The site on protein-glutamate methylesterase/protein-glutamine glutaminase from Bacteroidota posed a mixed chemical problem: nonpolar side chains to cover, interspersed with charged groups and loop backbone that need polar partners once water is displaced. The binder was an 82-residue helical minibinder. All structures and binding outcomes here were predicted, and none was tested by experiment.

Target sequence: MEQKATQPSFKKILVIDDSATDRYIAKRMAEKYYFAEEIVLQELATTALQYLLSLEGTPHLLPQFIFLDINMPEMNGFEFLEEYAKFSESIKLNCIIMMITSSTHPGDLKRAESNPLVIGFLNKPLSKEKFESIKDEFLLKKH

Starting binder sequence: MSRRERELERLLRRLKREYKRVYTEIFSEMIEWEALADETGSRGRRREYEREYARAYERLRRAIRGYDRQLAEAERELRAAQ

Structure prediction before any mutation:
């Protein structure tokens, strides 16, 4: 008889990161700490944009959180945000963007802070503490 | 950098913190209403939770538009102070 598992906190997240290692770590940590039922991985900013646009007519299928790497080839995380900003409200109001980085550059922090689409800015790796902090911030407690 | 510029930059940081707080609170509410709507077997309760989700969604849109206006205003003043 299978033991009941803890329910994942969120329905779906999207991780956009060109590093196969970092995508794998993010997926495994999200799974281990019951962060999300579905974890979508994209290695390119452009394919991630196409994925999100394809869900415009089905907003209930949009990821609740987008973890967006800054340093990616061809289209970086800030360039992703420029294209994402052009999307309809039906996409942008259903997704929280968390920028992620392997190191904190003061200029990157300032750019992220000035962008109204960016709600969080985190260092890699996506750890237990970071996922638990997000749960504490975004899950309303019942008494 | 002038005193006025420093004051405007501090204002922008305060505006972003308050915006993030409000955004987070509303989005958390949207998540909860969606979960309640998904879990209930009652069509009447589902419709109620969906209405609450829609109300929170509209509040989120207003919060974003309000912040966009405040940001545009503060950025104009910062540019004029330079």
């Amino acid at each position: 008889m299978e033991q009941k598992a803890t329910q994942p906190s969120f329905k779906k997240i999207l991780v956009i990161d060109d590093s196969a290692t970092d995508r794998y770590i993010a997926k495994r940590m999200a799974e281990k700490y019951y962060f999300a039922e579905e974890i979508v991985l994209q290695e390119l900013a452009t394919t991630a944009l196409q994925y999100l646009l394809s869900l415009e007519g089905t907003p209930h299928l949009l990821p609740q959180f987008i973890f967006l790497d800054i340093n990616m080839p061809e289209m970086n995380g800030f360039e992703f945000l420029e294209e994402y900003a052009k999307f309809s409200e039906s996409i942008k109001l259903n997704c929280i963007i968390m920028m992620i980085t392997s190191s904190t550059h003061p200029g990157d922090l300032k750019r992220a802070e000035s962008n109204p689409l960016v709600i969080g800015f985190l260092n890699k790796p996506l750890s237990k503490e970071k996922f638990e902090s997000i749960k504490d911030e975004f899950l309303l407690k019942k008494h | 950098m002038s005193r006025r510029e420093r004051e405007l930059e501090r204002l922008l940081r305060r505006l972003k913190r308050e915006y993030k707080r409000v955004y987070t609170e509303i989005f958390s509410e949207m998540i909860e209403w969606e979960a309640l709507a998904d879990e209930t077997g009652s069509r009447g309760r589902r419709r109620e939770y969906e209405r609450e989700y829609a109300r929170a969604y509209e509040r989120l849109r207003r919060a974003i538009r309000g912040y966009d206006r405040q940001l545009a205003e503060a950025e104009r003043e910062l540019r004029a102070a330079q």

At the start, the binder's first helix ran from the target loop around P116, across target I119, I96 and F138, to target F10 and K11. Its second helix lay against target E89, L93 and N94. Each variant was made from the current lead and compared with it.

The change T24→I, in the first helix, was predicted to be beneficial and was carried forward. Threonine had rested against target E137 and F138; isoleucine kept both and also reached target I119. A larger, wholly nonpolar side chain probably suited this greasy patch.

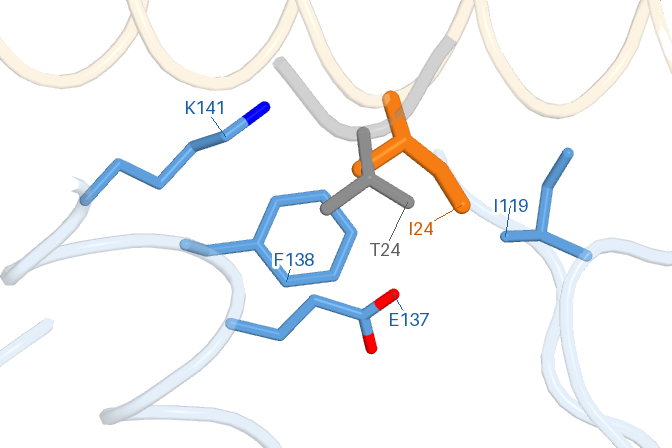
T24→I beside target I119, E137 and F138, with the old side chain gray, the new one orange and target residues blue. Throughout, dashed lines are the polar contacts of just the one model drawn; the text goes by what most predictions agree on, which may be fewer bonds.

With Y19→F + K20→L, predicted affinity decreased sharply. Binder K20 had hydrogen-bonded to the backbone of target E113 and V118, which leucine cannot do, and F19 only grazed target P116, where tyrosine had rested. The lost bonds were a plausible cause, though the changes were not separated.

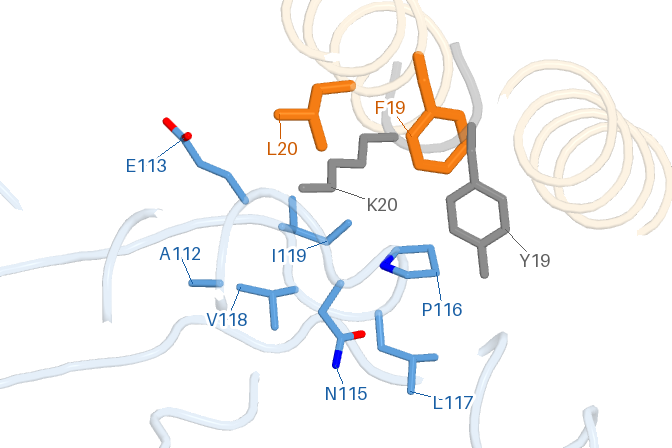
Y19→F + K20→L near target E113, P116, V118 and I119.

E32→Y + R43→P was computed to be favorable and became the current lead. Glutamate had lacked a steady partner, whereas the tyrosine lay against target L140 and H143. Binder position 43, in the second helix, made no lasting target contact either way. The ring's added coverage may have helped, but the proline could also have contributed.

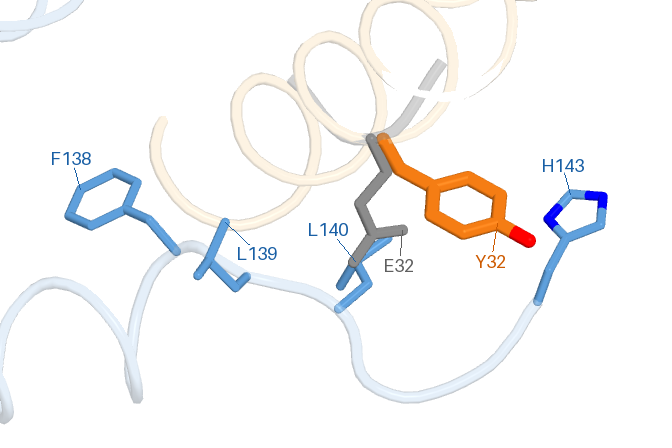
E32→Y beside target L140 and H143.

F27→E was predicted to be severely deleterious. The phenylalanine, midway along the first helix's binding face, had sat among target Q64, N94, I96 and F138; with glutamate, the binder could not be placed reliably. Burying a charge in place of that ring was presumably too costly.

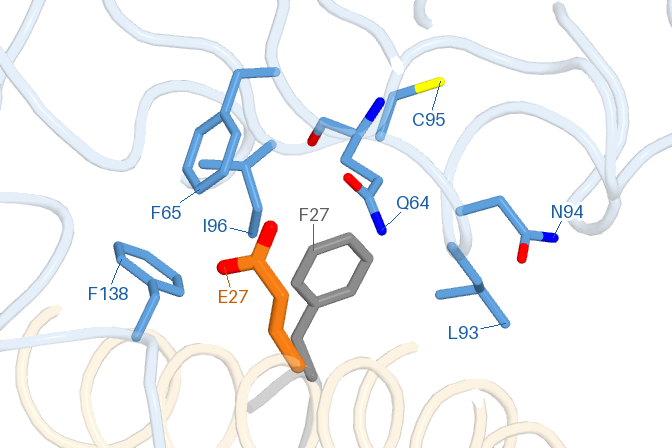
F27→E, laid onto the earlier design's pose, among target Q64, N94, I96 and F138.

The K20→F variant was expected to be a much weaker binder. Like leucine before it, phenylalanine still touched target I119 but lost target P116 and the backbone bonds to E113 and V118. This single change suggested that the loop needed lysine's flexible reach and hydrogen-bonding tip.

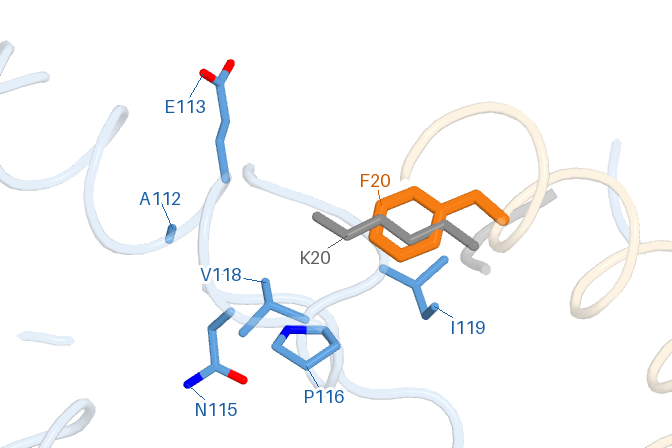
K20→F near target E113, P116, V118 and I119.

Predicted affinity decreased with I31→R. Arginine retained the contact with target F10 and added Q64, but binder K20 lost its hold on target E113 and P116. A charged group may have been a poorer neighbor for the target's ring than compact isoleucine.

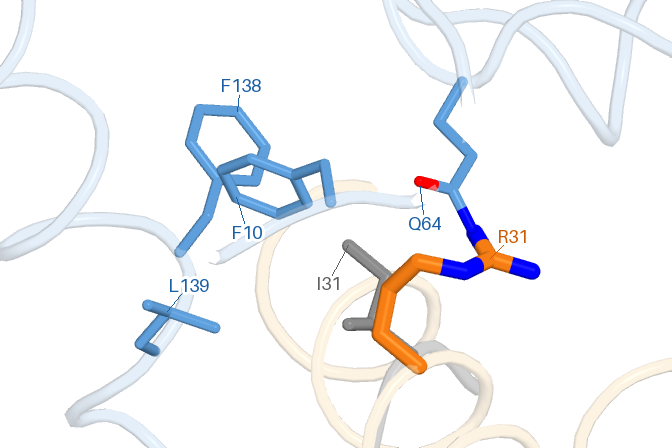
I31→R beside target F10 and Q64.

K16→N + W33→N was computed to be unfavorable. Lysine had hydrogen-bonded to the backbone of target S114, while the shorter asparagine only brushed that region. Farther along the helix, removing the tryptophan ended its contact with target H143. Either loss could have mattered.

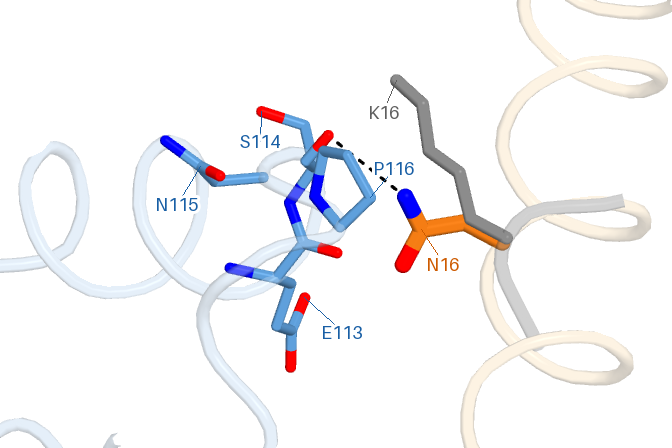
K16→N near target E113, S114, N115 and P116.

F27→H + S28→L was predicted to be very harmful. No dependable binding arrangement emerged, so the new contacts were unknown. The pair put a smaller, polar ring at the position facing target I96 and F138, and removed a serine that had bonded to the F138 backbone. The glutamate result made binder position 27 the likelier culprit, without clearing the leucine.

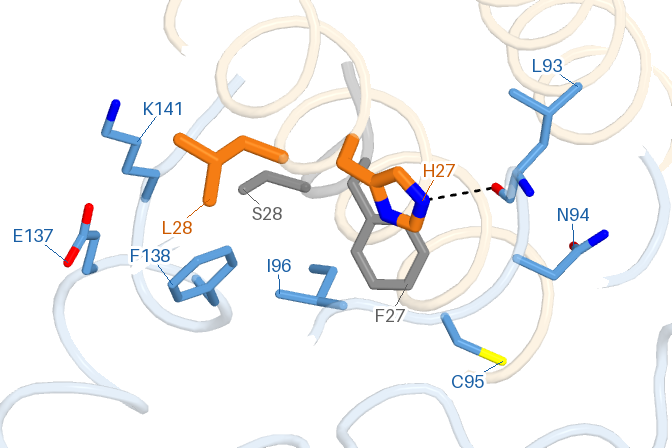
F27→H + S28→L, laid onto the earlier design's pose, near target N94, I96 and F138.

For K16→H + I24→Y, predicted affinity decreased steeply. Histidine preserved the backbone bond to target S114, but tyrosine lost target I119, and binder S28 lost its bond to target F138 and its contact with L140. The bulky ring may have fitted poorly, although it was not tried alone.

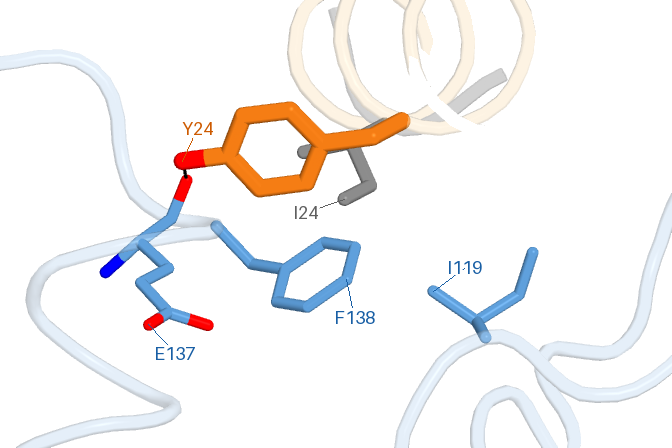
I24→Y beside target I119, E137 and F138.

In the second helix, R61→P was predicted to be deleterious. Arginine had leaned on target E89 and L93, and proline kept only L93. Binder K16 and K20 also lost backbone bonds to the target, perhaps because proline distorted its helix and shifted the neighboring one.

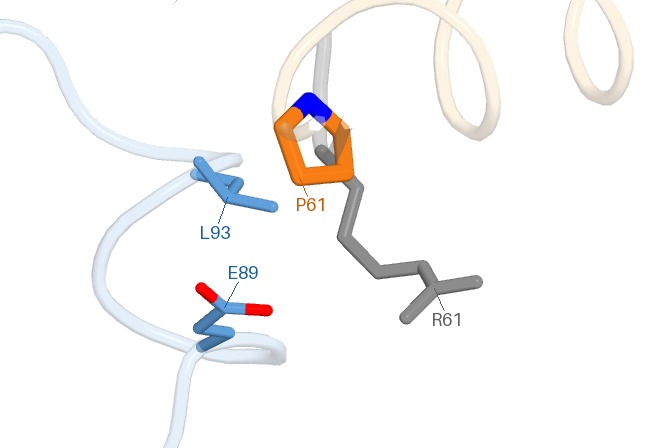
R61→P beside target E89 and L93.

Predicted affinity increased with Y23→Q, which joined the current lead. Glutamine stayed against target I96 and I119, yet gave up tyrosine's contact with target L93 and its backbone bonds to K92 and C95. The contacts did not explain this gain.

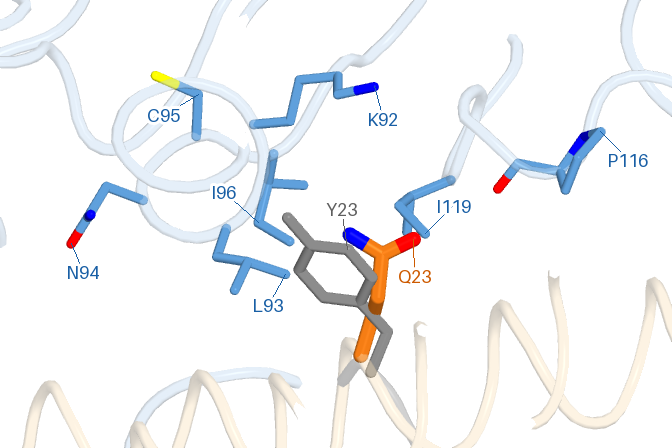
Y23→Q among target K92, L93, C95, I96 and I119.

Y19→V + I24→F was expected to give a weaker binder. Both positions kept their target partners, but binder K20 lost target I119, and binder S28 again lost its bond to target F138 and its contact with L140. That echoed I24→Y, hinting that a ring here disturbed the next helical turn, though valine may have shared the blame.

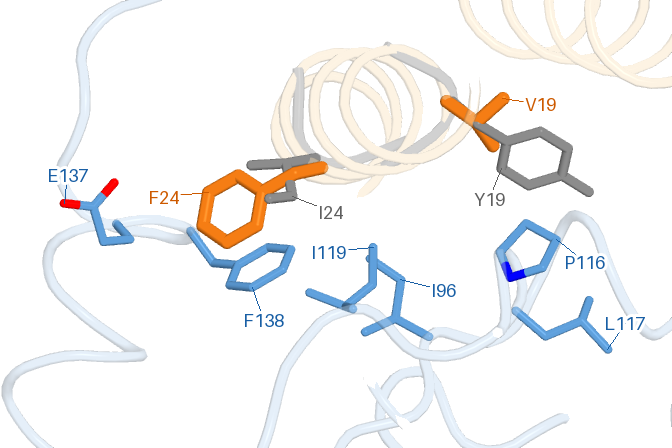
Y19→V + I24→F near target P116, I119, E137 and F138.

The pair Y19→F + D38→L was computed to be unfavorable. Phenylalanine remained on target P116, while leucine could not maintain aspartate's salt bridge to target K11. Binder K16 also lost its bond to target S114 amid other rearrangements, leaving the cause unresolved.

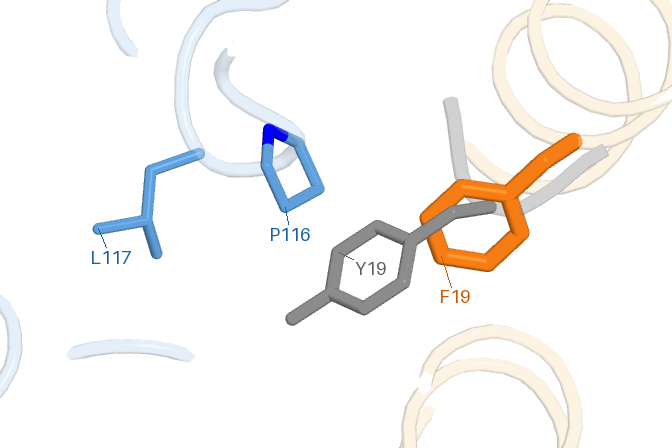
Y19→F beside target P116 and L117.

K16→T + S28→P was predicted to be helpful, and both changes were kept. Threonine nestled against target S114 and P116, and proline against target F138 and L140, each without its predecessor's hydrogen bond. Binder K20 gained a backbone bond to target A112. A snugger fit may have outweighed the lost bonds, but neither change could be credited alone.

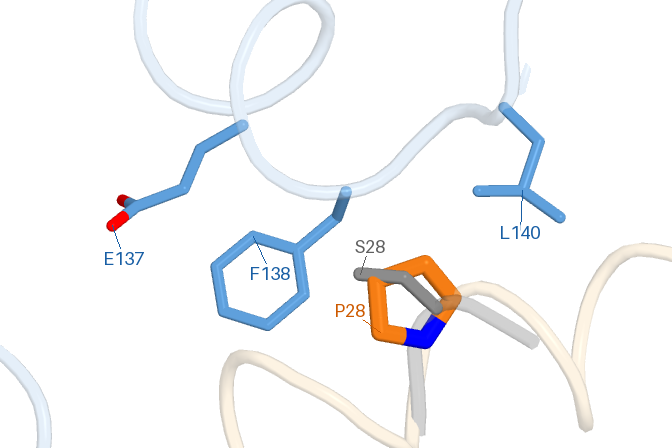
S28→P beside target E137, F138 and L140.

E34→K was predicted to be neutral and was not adopted. Reversing the charge broke the salt bridge to target K11, but lysine found target H60 and bonded to its backbone, possibly an even trade.

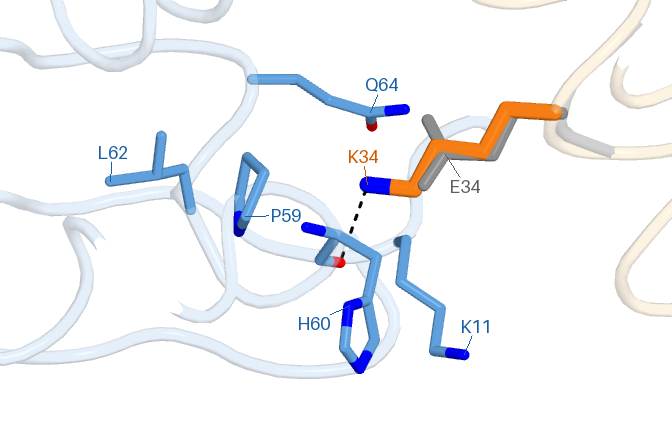
E34→K near target K11 and H60.

Predicted affinity hardly moved with F27→Y + Y53→Q, so the current lead stood. Y27 kept the ring's contacts and added backbone bonds to target Q64 and N94, while Q53, in the second helix, lost tyrosine's hydrogen bond to target N94. The effects may have cancelled, or both may have been small.

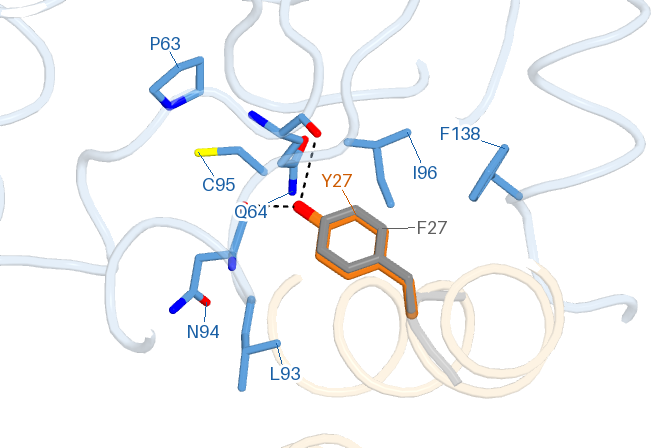
F27→Y among target Q64, N94, I96 and F138.

Y19→R + Q23→F was predicted to be harmless but offered no gain and was set aside. Arginine still covered target P116 and bonded to its backbone. Phenylalanine extended from target I119 to L93 and I96, while binder F27 lost target F138, which may have offset the additions.

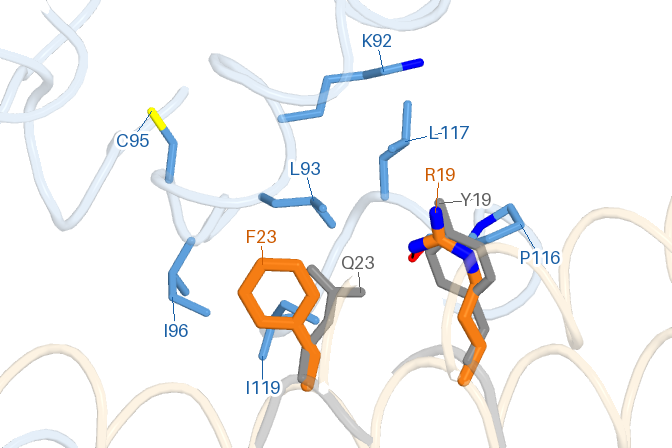
Y19→R + Q23→F near target L93, I96, P116 and I119.

D38→N was computed to be about neutral and was not retained. Asparagine gave up the salt bridge and only skimmed target K11. That bridge apparently contributed little, so its loss alone probably did not explain the earlier Y19→F + D38→L result.

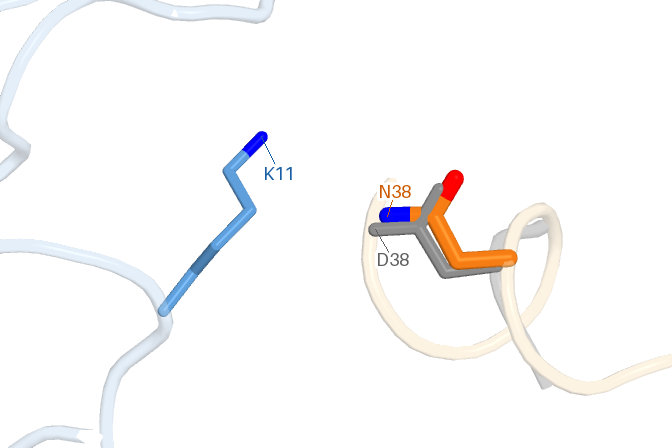
D38→N beside target K11.

The Q23→I + F27→W variant was expected to bind about as well as the current lead, which stayed in place. Isoleucine touched target I119 as glutamine had. Tryptophan kept target Q64, I96 and F138, reached F10 and F65, and bonded to the N94 backbone, suggesting room for a larger ring without a clear reward in this pairing.

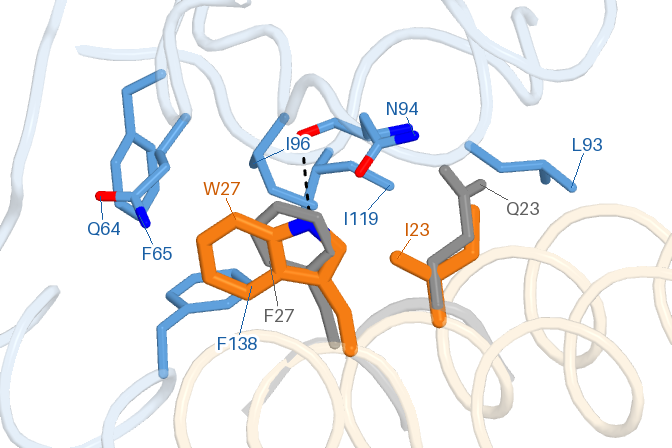
Q23→I + F27→W among target Q64, F65, N94, I96, I119 and F138.

The best design overall carried K16→T + Y23→Q + T24→I + S28→P + E32→Y + R43→P. It was expected to be a far stronger binder than the starting design, and its interface was modelled with confidence.

Final binder sequence: MSRRERELERLLRRLTREYKRVQIEIFPEMIYWEALADETGSPGRRREYEREYARAYERLRRAIRGYDRQLAEAERELRAAQ

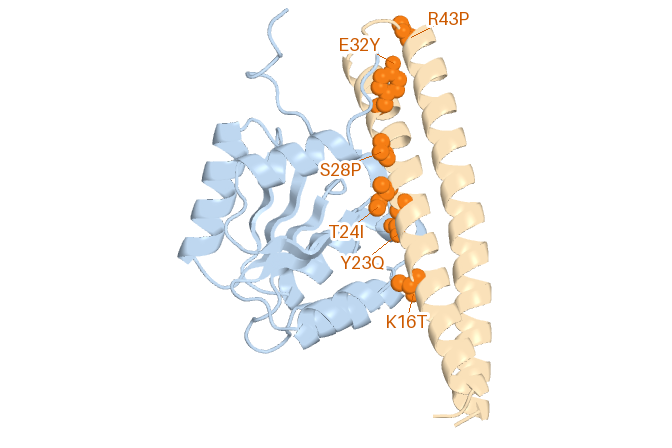
The final complex, with the target pale blue, the binder pale orange and side chains that differ from the start as orange spheres.

For this target, the predictions favored a first helix built around binder positions 20, 24 and 27: lysine at 20 to hydrogen-bond with the target backbone between A112 and V118, isoleucine at 24 to span target I119 and F138, and a large aromatic ring at 27 against target I96 and F138. Phenylalanine served there, and tyrosine and tryptophan were tolerated in paired changes. Around this core, the predictions favored binder Q23 and I31, T16 together with P28, Y32 together with P43, and a second helix lying along target E89 and L93. The salt bridges to target K11 appeared individually replaceable or dispensable.

The predictions argued against hydrophobic replacements for binder K20, glutamate at 27, arginine at 31 and proline at 61, and, less certainly because they came in pairs, histidine at 27 and aromatic rings at 24. Matching each side chain to its local chemistry seemed to matter more than simply adding contacts.